The surface this nanobody covers on its target, a DUF1027 domain-containing protein from the Terrabacteria group, combines strands rich in aromatic and aliphatic side chains, a helix bearing an exposed glutamate, and the loops around them.

Target sequence: MEQNNLVFEVDGTIYELVYNFKDAFQKETFEEKLVDVLKNKPYIVGDISHEKLRLTGFILTKDNNNPKNINNLEDYILEYCNFGAPFFVVKKRNS

Starting nanobody: EVKLVESGGGLVQPGGSLRLSCAASGFTFSPFIMGWYRQTPGKQRDLVADIFSNGYTNYGDSVKGRFTISRDNTKNTVYLQMNSLKPEDTAVYYCAAFVVRGVKSLYWGQGTQVTVSS

In silico complex, binder last:
């Protein structure tokens, strides 16, 4: 039985909440911050610092030097987010 | 084929200890996050502990100071050392792995029962 596997729609695009650390995800704030350039990203990571949500687009690529490669998510969380900050990962589903 | 196998559950008296293990196989590379969740009947799964591939750990409030999560990246195995067990720790414990590559991102084991009773 899977837990915390929320699937939702924004402007015709289907997303899946694939990880939700410390209950960081709220759909309303996600929609407020979801700008057009992020809608083209296969992954969107949200983190909360000082009560503000930041969204960052990630891709899956062979270039491990690209800081927005989803394979570098751990480094991103540790280097660019506050220690222990709530975060979530959303994956765009192929329709 | 990705597979998570839990072991180490059982019956223990209050104040006792157990060590859970979860072996992950079938991954091309180490999972980003591995962790333990627990569930009692009729309730949602609650986070017990998780551990990142670099060793960063996070614990649920009710287990801080009593439980320790650890990870062997060479074996893709995560452990949960549970000390000072209480009856309220009784639950099914599930191993979870979060992987950022591939089609599926979140994997669960079948669960192992932990019962703390006099």
């Amino acid at each position: 039985m899977e837990q915390n596997n929320l699937v939702f729609e924004v402007d015709g695009t289907i997303y899946e909440l694939v990880y939700n650390f410390k209950d960081a995800f709220q759909k309303e704030t996600f929609e407020e911050k979801l700008v057009d350039v992020l809608k083209n990203k296969p992954y969107i990571v949200g983190d909360i610092s000082h009560e503000k949500l930041r969204l960052t687009g990630f891709i899956l690529t062979k270039d491990n030097n690209n800081p927005k490669n989803i394979n570098n998510l751990e480094d991103y969380i540790l280097e660019y987010c506050n220690f222990g900050a709530p975060f979530f990962v959303v994956k765009k589903r192929n329709s | 084929e990705v597979k998570l196998v839990e072991s180490g559950g059982g019956l223990v008296q209050p104040g006792g200890s157990l060590r859970l293990s979860c072996a992950a196989s079938g991954f091309t590379f180490s999972p980003f996050i591995m962790g333990w969740y627990r569930q009692t009947p009729g309730k949602q799964r609650d986070l017990v502990a998780d551990i990142f591939s670099n060793g960063y750990t996070n614990y649920g409030d009710s287990v801080k100071g009593r439980f320790t999560i650890s990870r062997d990246n060479t074996k893709n195995t995560v452990y949960l050392q549970m000390n000072s067990l209480k009856p309220e720790d009784t639950a099914v414990y599930y191993c979870a792995a979060f992987v950022v590559r591939g089609v599926k991102s979140l994997y669960w084991g079948q669960g192992t029962q932990v019962t703390v009773s006099s």

Every structure and outcome here is computed, and none has been checked by experiment. Residues are numbered sequentially along each chain, not by an antibody scheme. Each candidate makes two swaps in the parent sequence, the best design so far, and is compared with it.

## Candidate 1

Is binding lower or higher after S53->Y and Y56->W?

Prediction: lower. In the parent's CDR2, S53 hydrogen-bonds to target E74, and Y56 rests on target F83 and G84. Both swaps add bulk, so crowding is possible, but the candidate has no reliable pose to confirm it.

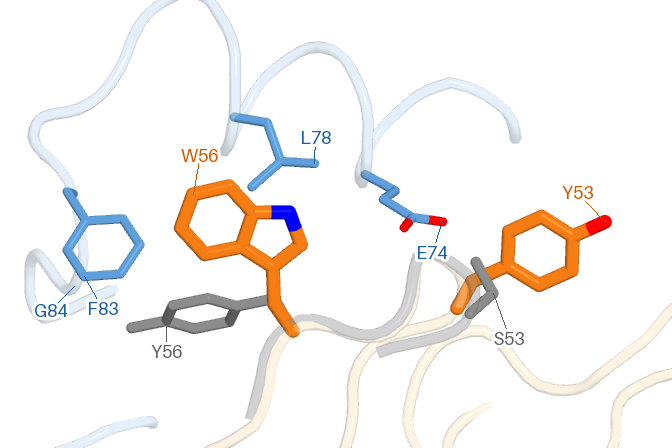
S53->Y and Y56->W are overlaid on the parent pose near target E74 and F83, with old side chains gray, new ones orange and target residues blue. Throughout, dashed lines are the polar contacts of just the one model drawn; some don't hold up in repeat predictions, and the text doesn't count them.

## Candidate 2

Does the variant with I33->L and V103->Y enhance binding?

Prediction: no, it reduces binding. I33 in CDR1 lies against target Y19, while the backbone of V103 in CDR3 hydrogen-bonds to target K91. Both swaps remove beta-branching, which might alter loop shape, though the new contacts are uncertain.

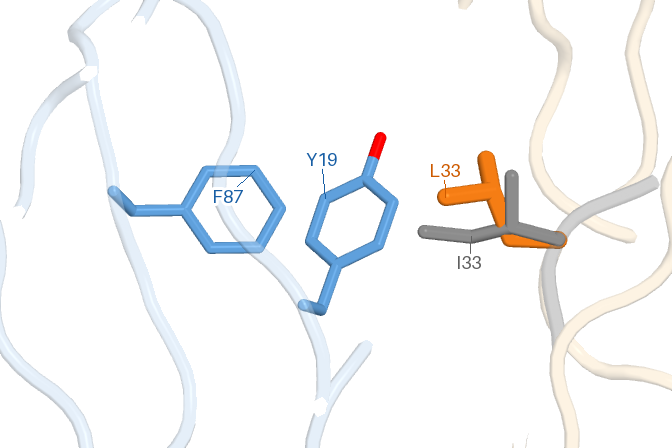
I33->L is shown beside target Y19 and F87.

## Candidate 3

Say the binder carries N58->Q and L106->E. Gain, loss, or no real change in binding?

Prediction: loss. N58 in CDR2 meets target F21, and L106 in CDR3 grazes target V18. No dependable pose emerges, but a glutamate may be poorly suited to that nonpolar neighbor.

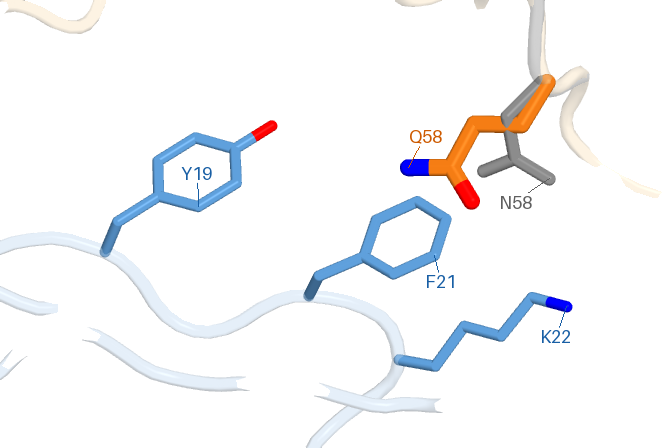
N58->Q is overlaid on the parent pose near target Y19, F21 and K22.

## Candidate 4

Is binding gained or reduced with F32->H and N54->A?

Prediction: reduced. Both positions face the target helix: F32 in CDR1 leans on target E74, while N54 bonds to E74 through its backbone and touches target L78. Smaller side chains may cover the helix less well, although their placement is unresolved.

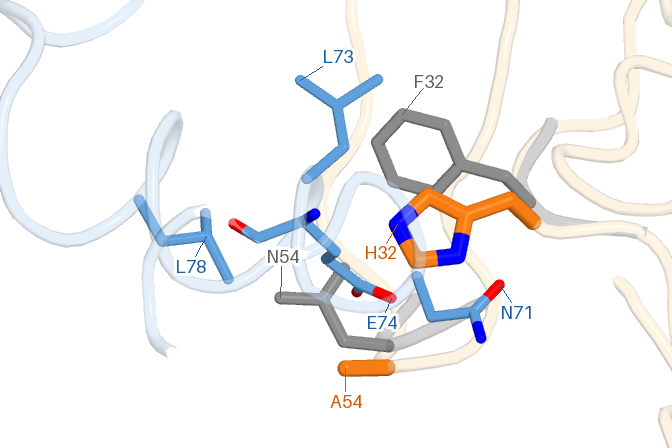
F32->H and N54->A appear with target L73, E74 and L78.

## Candidate 5

Is binding lower or higher after V100->T and V103->P in CDR3?

Prediction: neither; essentially the same. T100 keeps the valine's contact with target L73 but loses target I70. Proline, which has no backbone NH, gives up the hydrogen bond to target K91. New packing elsewhere, including binder I33 on target F87, may compensate. The parent sequence stays.

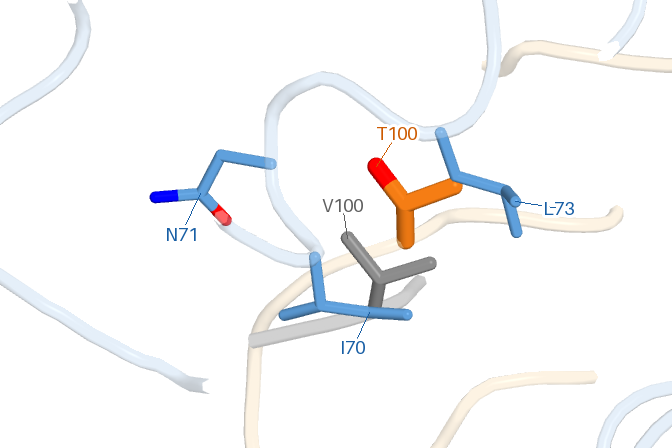
V100->T is shown with target I70, N71 and L73.

## Candidate 6

Does pairing N54->D with V103->P enhance binding?

Prediction: no, it reduces binding. The parent residues make backbone hydrogen bonds to target E74 and K91, respectively. Aspartate brings a negative charge near E74, so repulsion is plausible, but there is no trustworthy pose to check.

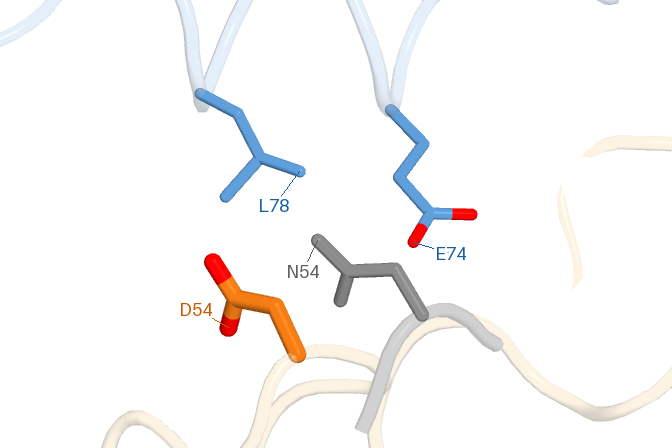
N54->D appears beside target E74 and L78.

## Candidate 7

Say we introduce F32->Y and F52->V. Gain, loss, or no real change in binding?

Prediction: loss. F32 sits against target E74, and F52 in CDR2 meets target F87. One swap adds a hydroxyl that needs room, and the other removes an aromatic ring. Either could hurt, and the candidate cannot be placed reliably.

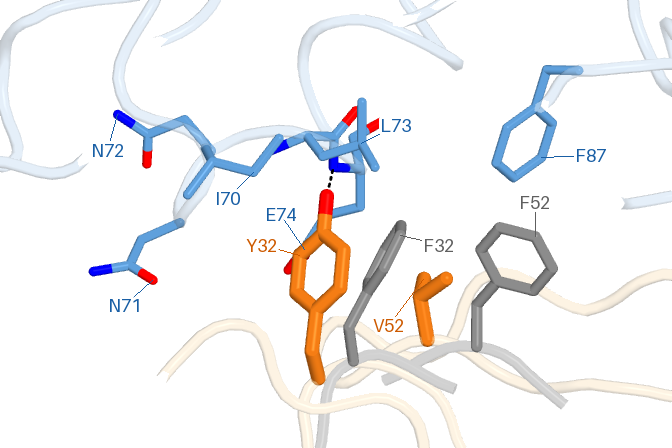
F32->Y and F52->V are shown with target L73, E74 and F87.

## Candidate 8

Is binding gained or reduced with S53->D and Y56->E?

Prediction: reduced. A carboxylate replaces the serine that bonds to target E74, and another replaces the ring covering target F83 and G84. Charge repulsion and lost packing are reasonable inferences, though the new geometry is unknown.

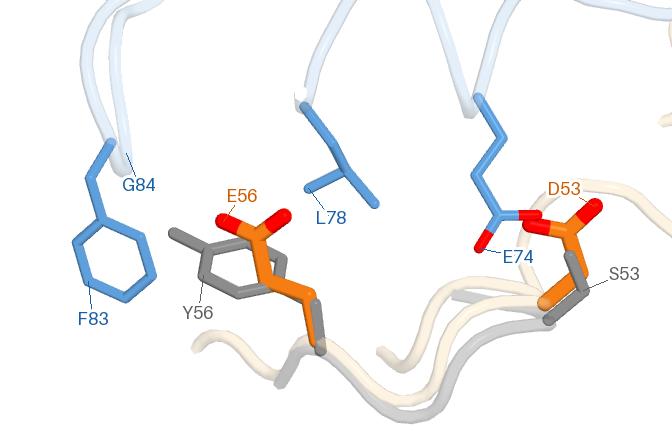
S53->D and Y56->E are overlaid on the parent pose near target E74, F83 and G84.

## Candidate 9

Is binding lower or higher after N54->K and N58->Y?

Prediction: neither; about the same. K54 retains the contacts with target E74 and L78 and adds a salt bridge to target D75. Y58 keeps target F21 and also reaches target K22. The extra contacts bring no clear benefit, perhaps because water competes for exposed charges, and neither swap is kept.

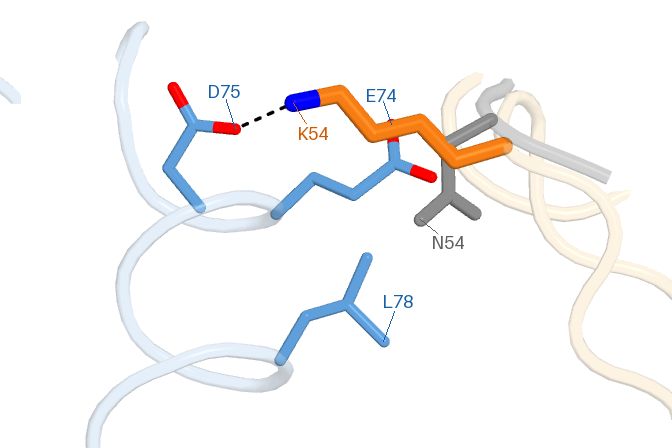
N54->K appears with target E74, D75 and L78.

## Candidate 10

Does the variant with V99->S and V100->T enhance binding?

Prediction: yes, it enhances binding. Position 99 in CDR3 makes no lasting target contact before or after. V100 touches target I70 and L73, whereas the similarly shaped T100 rests on I70 and hydrogen-bonds to its backbone. Binder F98 trades target V18 for L73, and binder L106 gains target Y19.

The new bond may help, as may an indirect effect of serine on the loop. Both swaps enter the parent sequence.

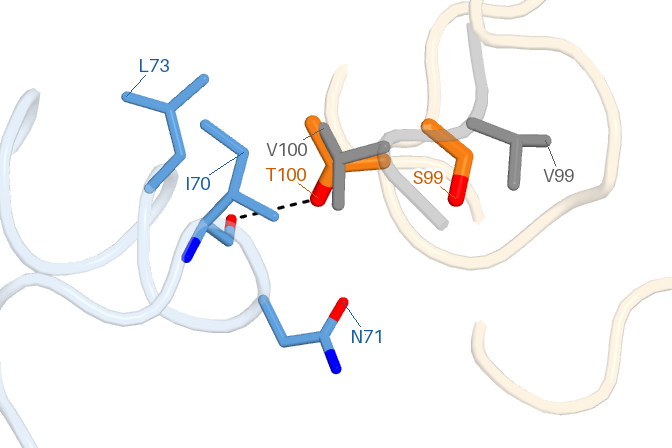
V99->S and V100->T are shown with target I70, N71 and L73.

## Candidate 11

Say the binder receives D50->E and K104->V. Gain, loss, or no real change in binding?

Prediction: a large gain. In the current parent, D50 in CDR2 only brushes target Y19 and F21. Glutamate, one carbon longer, hydrogen-bonds to Y19 and lies against F21. K104 in CDR3, salt-bridged to target E2 in the starting design, now hardly reaches it, while V104 settles on target Y43 and I70.

Longer reach and new hydrophobic packing probably outweigh the loss of binder T100's contacts with I70, though the two swaps cannot be credited separately. Both are carried forward.

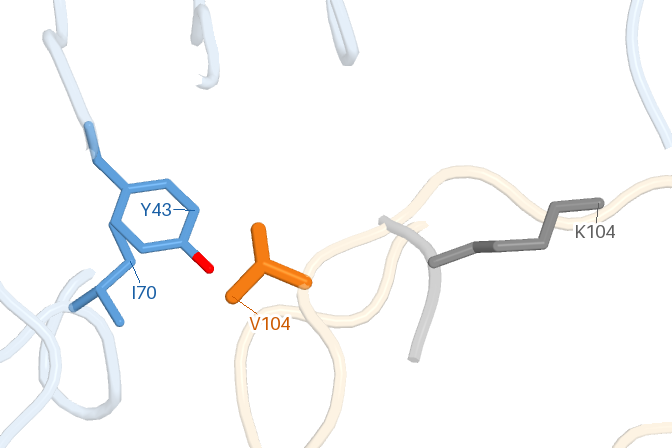
K104->V is shown beside target Y43 and I70, with the old binder overlaid on the new pose.

## Candidate 12

Is binding gained or reduced with F52->Y and F98->I?

Prediction: greatly reduced. F52 contacts target F21 and F87, while F98 in CDR3 spans target V18, Y19 and V89. An added hydroxyl or a missing ring could disturb this largely nonpolar fit, but no convincing pose shows which.

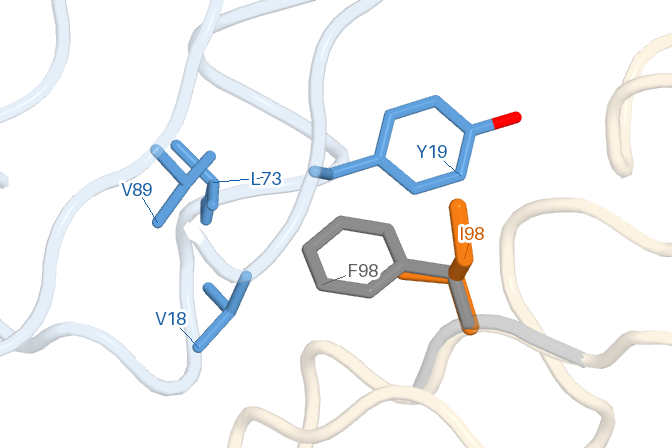
F98->I is overlaid on the parent pose among target V18, Y19 and V89.

## Candidate 13

Is binding lower or higher after N58->E and T100->N?

Prediction: much lower. N58 rests on target F21, and T100 on target L73. Charged or more polar replacements may suit these hydrophobic partners poorly, although the candidate's own contacts remain uncertain.

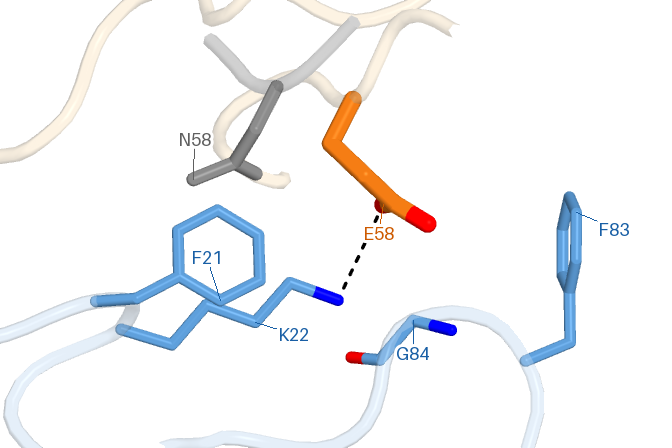
N58->E appears with target F21, K22 and F83.

## Candidate 14

Does combining S30->P with T100->V enhance binding?

Prediction: no, binding is essentially unaltered. Position 30 in CDR1 has no steady target partner as either residue. The restored V100 keeps target L73 and adds target E74, while binder Y56 loses target G84. The threonine hydroxyl therefore seems dispensable in this parent, which stays as it is.

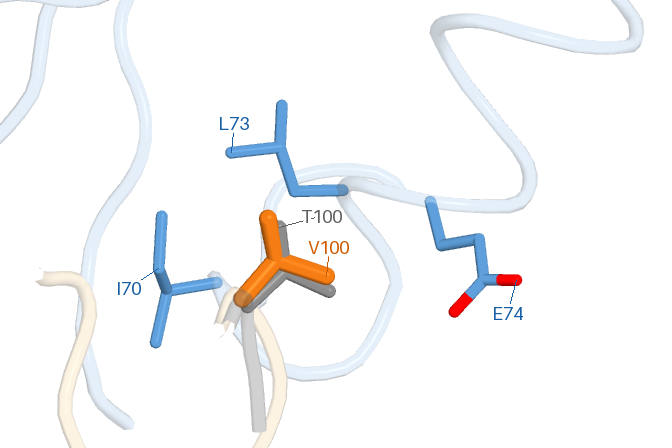
T100->V is shown with target I70, L73 and E74.

## Candidate 15

Say we put S105->R and L106->R into CDR3. Gain, loss, or no real change in binding?

Prediction: no real change. S105 has no stable target contact, and R105 only skims target V18. R106 lies against target Y19 as leucine does, perhaps because arginine also offers a nonpolar stem. Neither swap is retained.

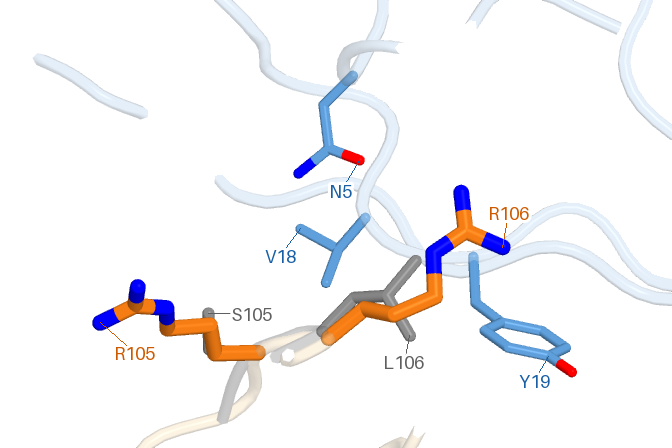
S105->R and L106->R appear near target N5, V18 and Y19.

## Candidate 16

Is binding gained or reduced with F32->H and G102->N?

Prediction: sharply reduced. F32 covers target E74, I77 and L78, whereas the smaller, more polar H32 touches target L73 and E74. G102 in CDR3 makes a backbone hydrogen bond to target N71, which N102 exchanges for a glancing contact with target L60. Either the thinner helix coverage or the lost bond could be responsible.

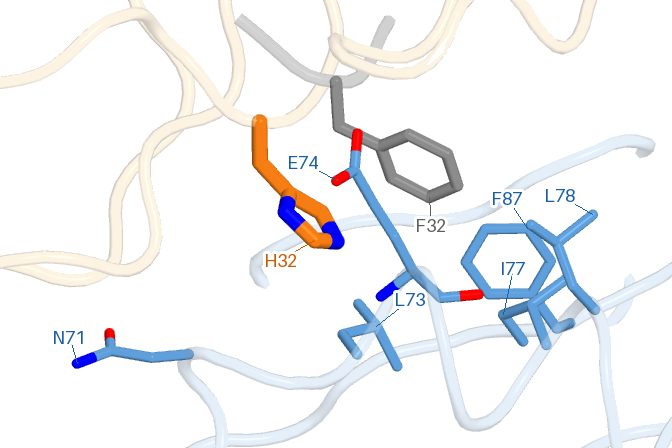
F32->H is shown with target L73, E74, I77 and L78.

## Candidate 17

Is binding lower or higher after S53->N and F98->A?

Prediction: much lower. Alanine removes the ring that covers target V18, Y19 and V89, probably leaving a gap. Asparagine may also fail to reproduce serine's hydrogen bond to target E74. The modelled pose is too uncertain to settle this.

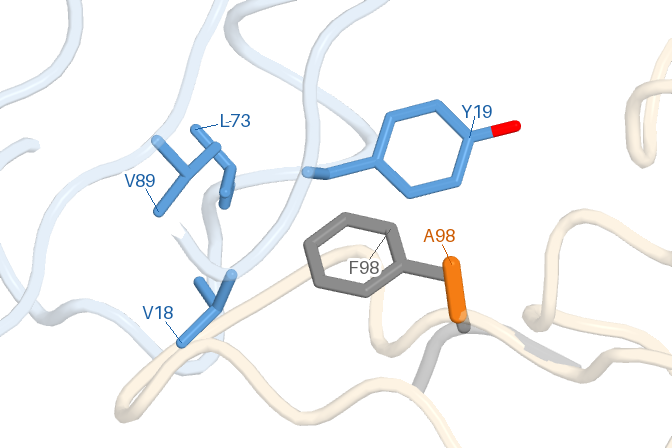
F98->A is overlaid on the parent pose near target V18, Y19 and V89.

## Candidate 18

Does the variant with F32->H and E50->I enhance binding?

Prediction: no, it greatly reduces binding. H32 loses target I77 and L78 and scarcely meets target E74. I50 still touches target F21 but cannot make glutamate's hydrogen bond to target Y19. The pose shifts, with binder F52 leaving target F21 and F87 for E74 and I77, which suggests that one or both replaced residues help orient the nanobody.

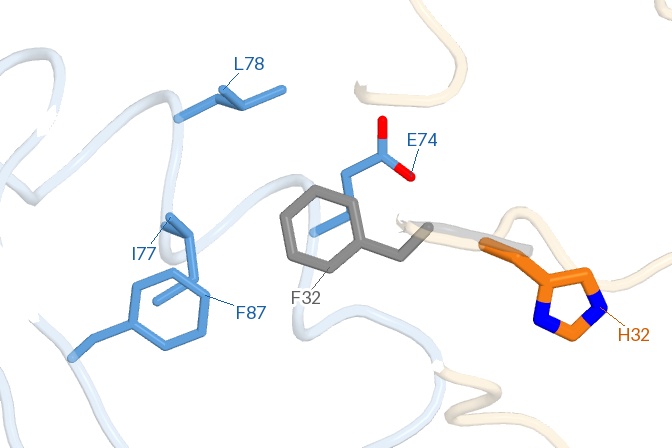
F32->H appears with target E74, I77, L78 and F87.

## Candidate 19

Say the binder carries N54->I and V104->E. Gain, loss, or no real change in binding?

Prediction: a large loss. N54 touches target L78, and V104 sits on target Y43 and I70. Burying a carboxylate on that patch is probably costly, and branched isoleucine might strain CDR2. Without a credible pose, both explanations remain tentative.

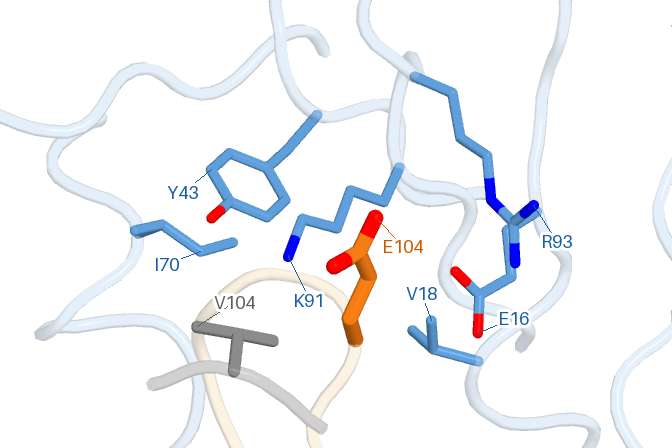
V104->E is overlaid on the parent pose near target Y43, I70 and K91.

## What this target wants

The best design is candidate 11, carrying D50->E, V99->S, V100->T and K104->V. Its predicted binding is far better than that of the start, and its interface is modelled with moderate confidence.

Final sequence: EVKLVESGGGLVQPGGSLRLSCAASGFTFSPFIMGWYRQTPGKQRDLVAEIFSNGYTNYGDSVKGRFTISRDNTKNTVYLQMNSLKPEDTAVYYCAAFSTRGVVSLYWGQGTQVTVSS

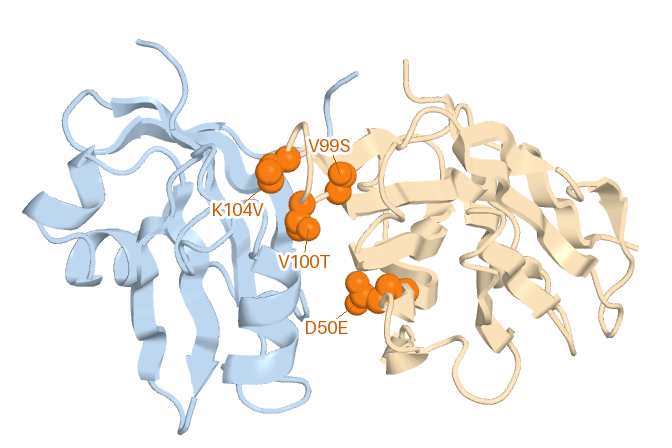
The whole final complex shows the target in pale blue and the binder in pale orange, with side chains that differ from the start as orange spheres.

The predictions favor broad aromatic coverage: binder F32 on the target helix at E74, I77 and L78, binder F52 on target F21 and F87, binder Y56 on target F21, F83 and G84, and binder F98 on target V18, Y19 and V89. Around these rings, they favor a small hydrophobic residue at binder position 104, a glutamate at 50 that reaches target Y19, a serine at 53 for target E74, and a glycine at 102 whose backbone bonds to target N71.

Binder position 100 appears to accept threonine or valine, and 105 and 106 tolerate arginine. Because the swaps come in pairs, advice on any single position is an inference. With that caution, the predictions argue against shrinking the aromatic side chains or making them more polar, placing acids beside target E74, and putting a charge at binder position 104.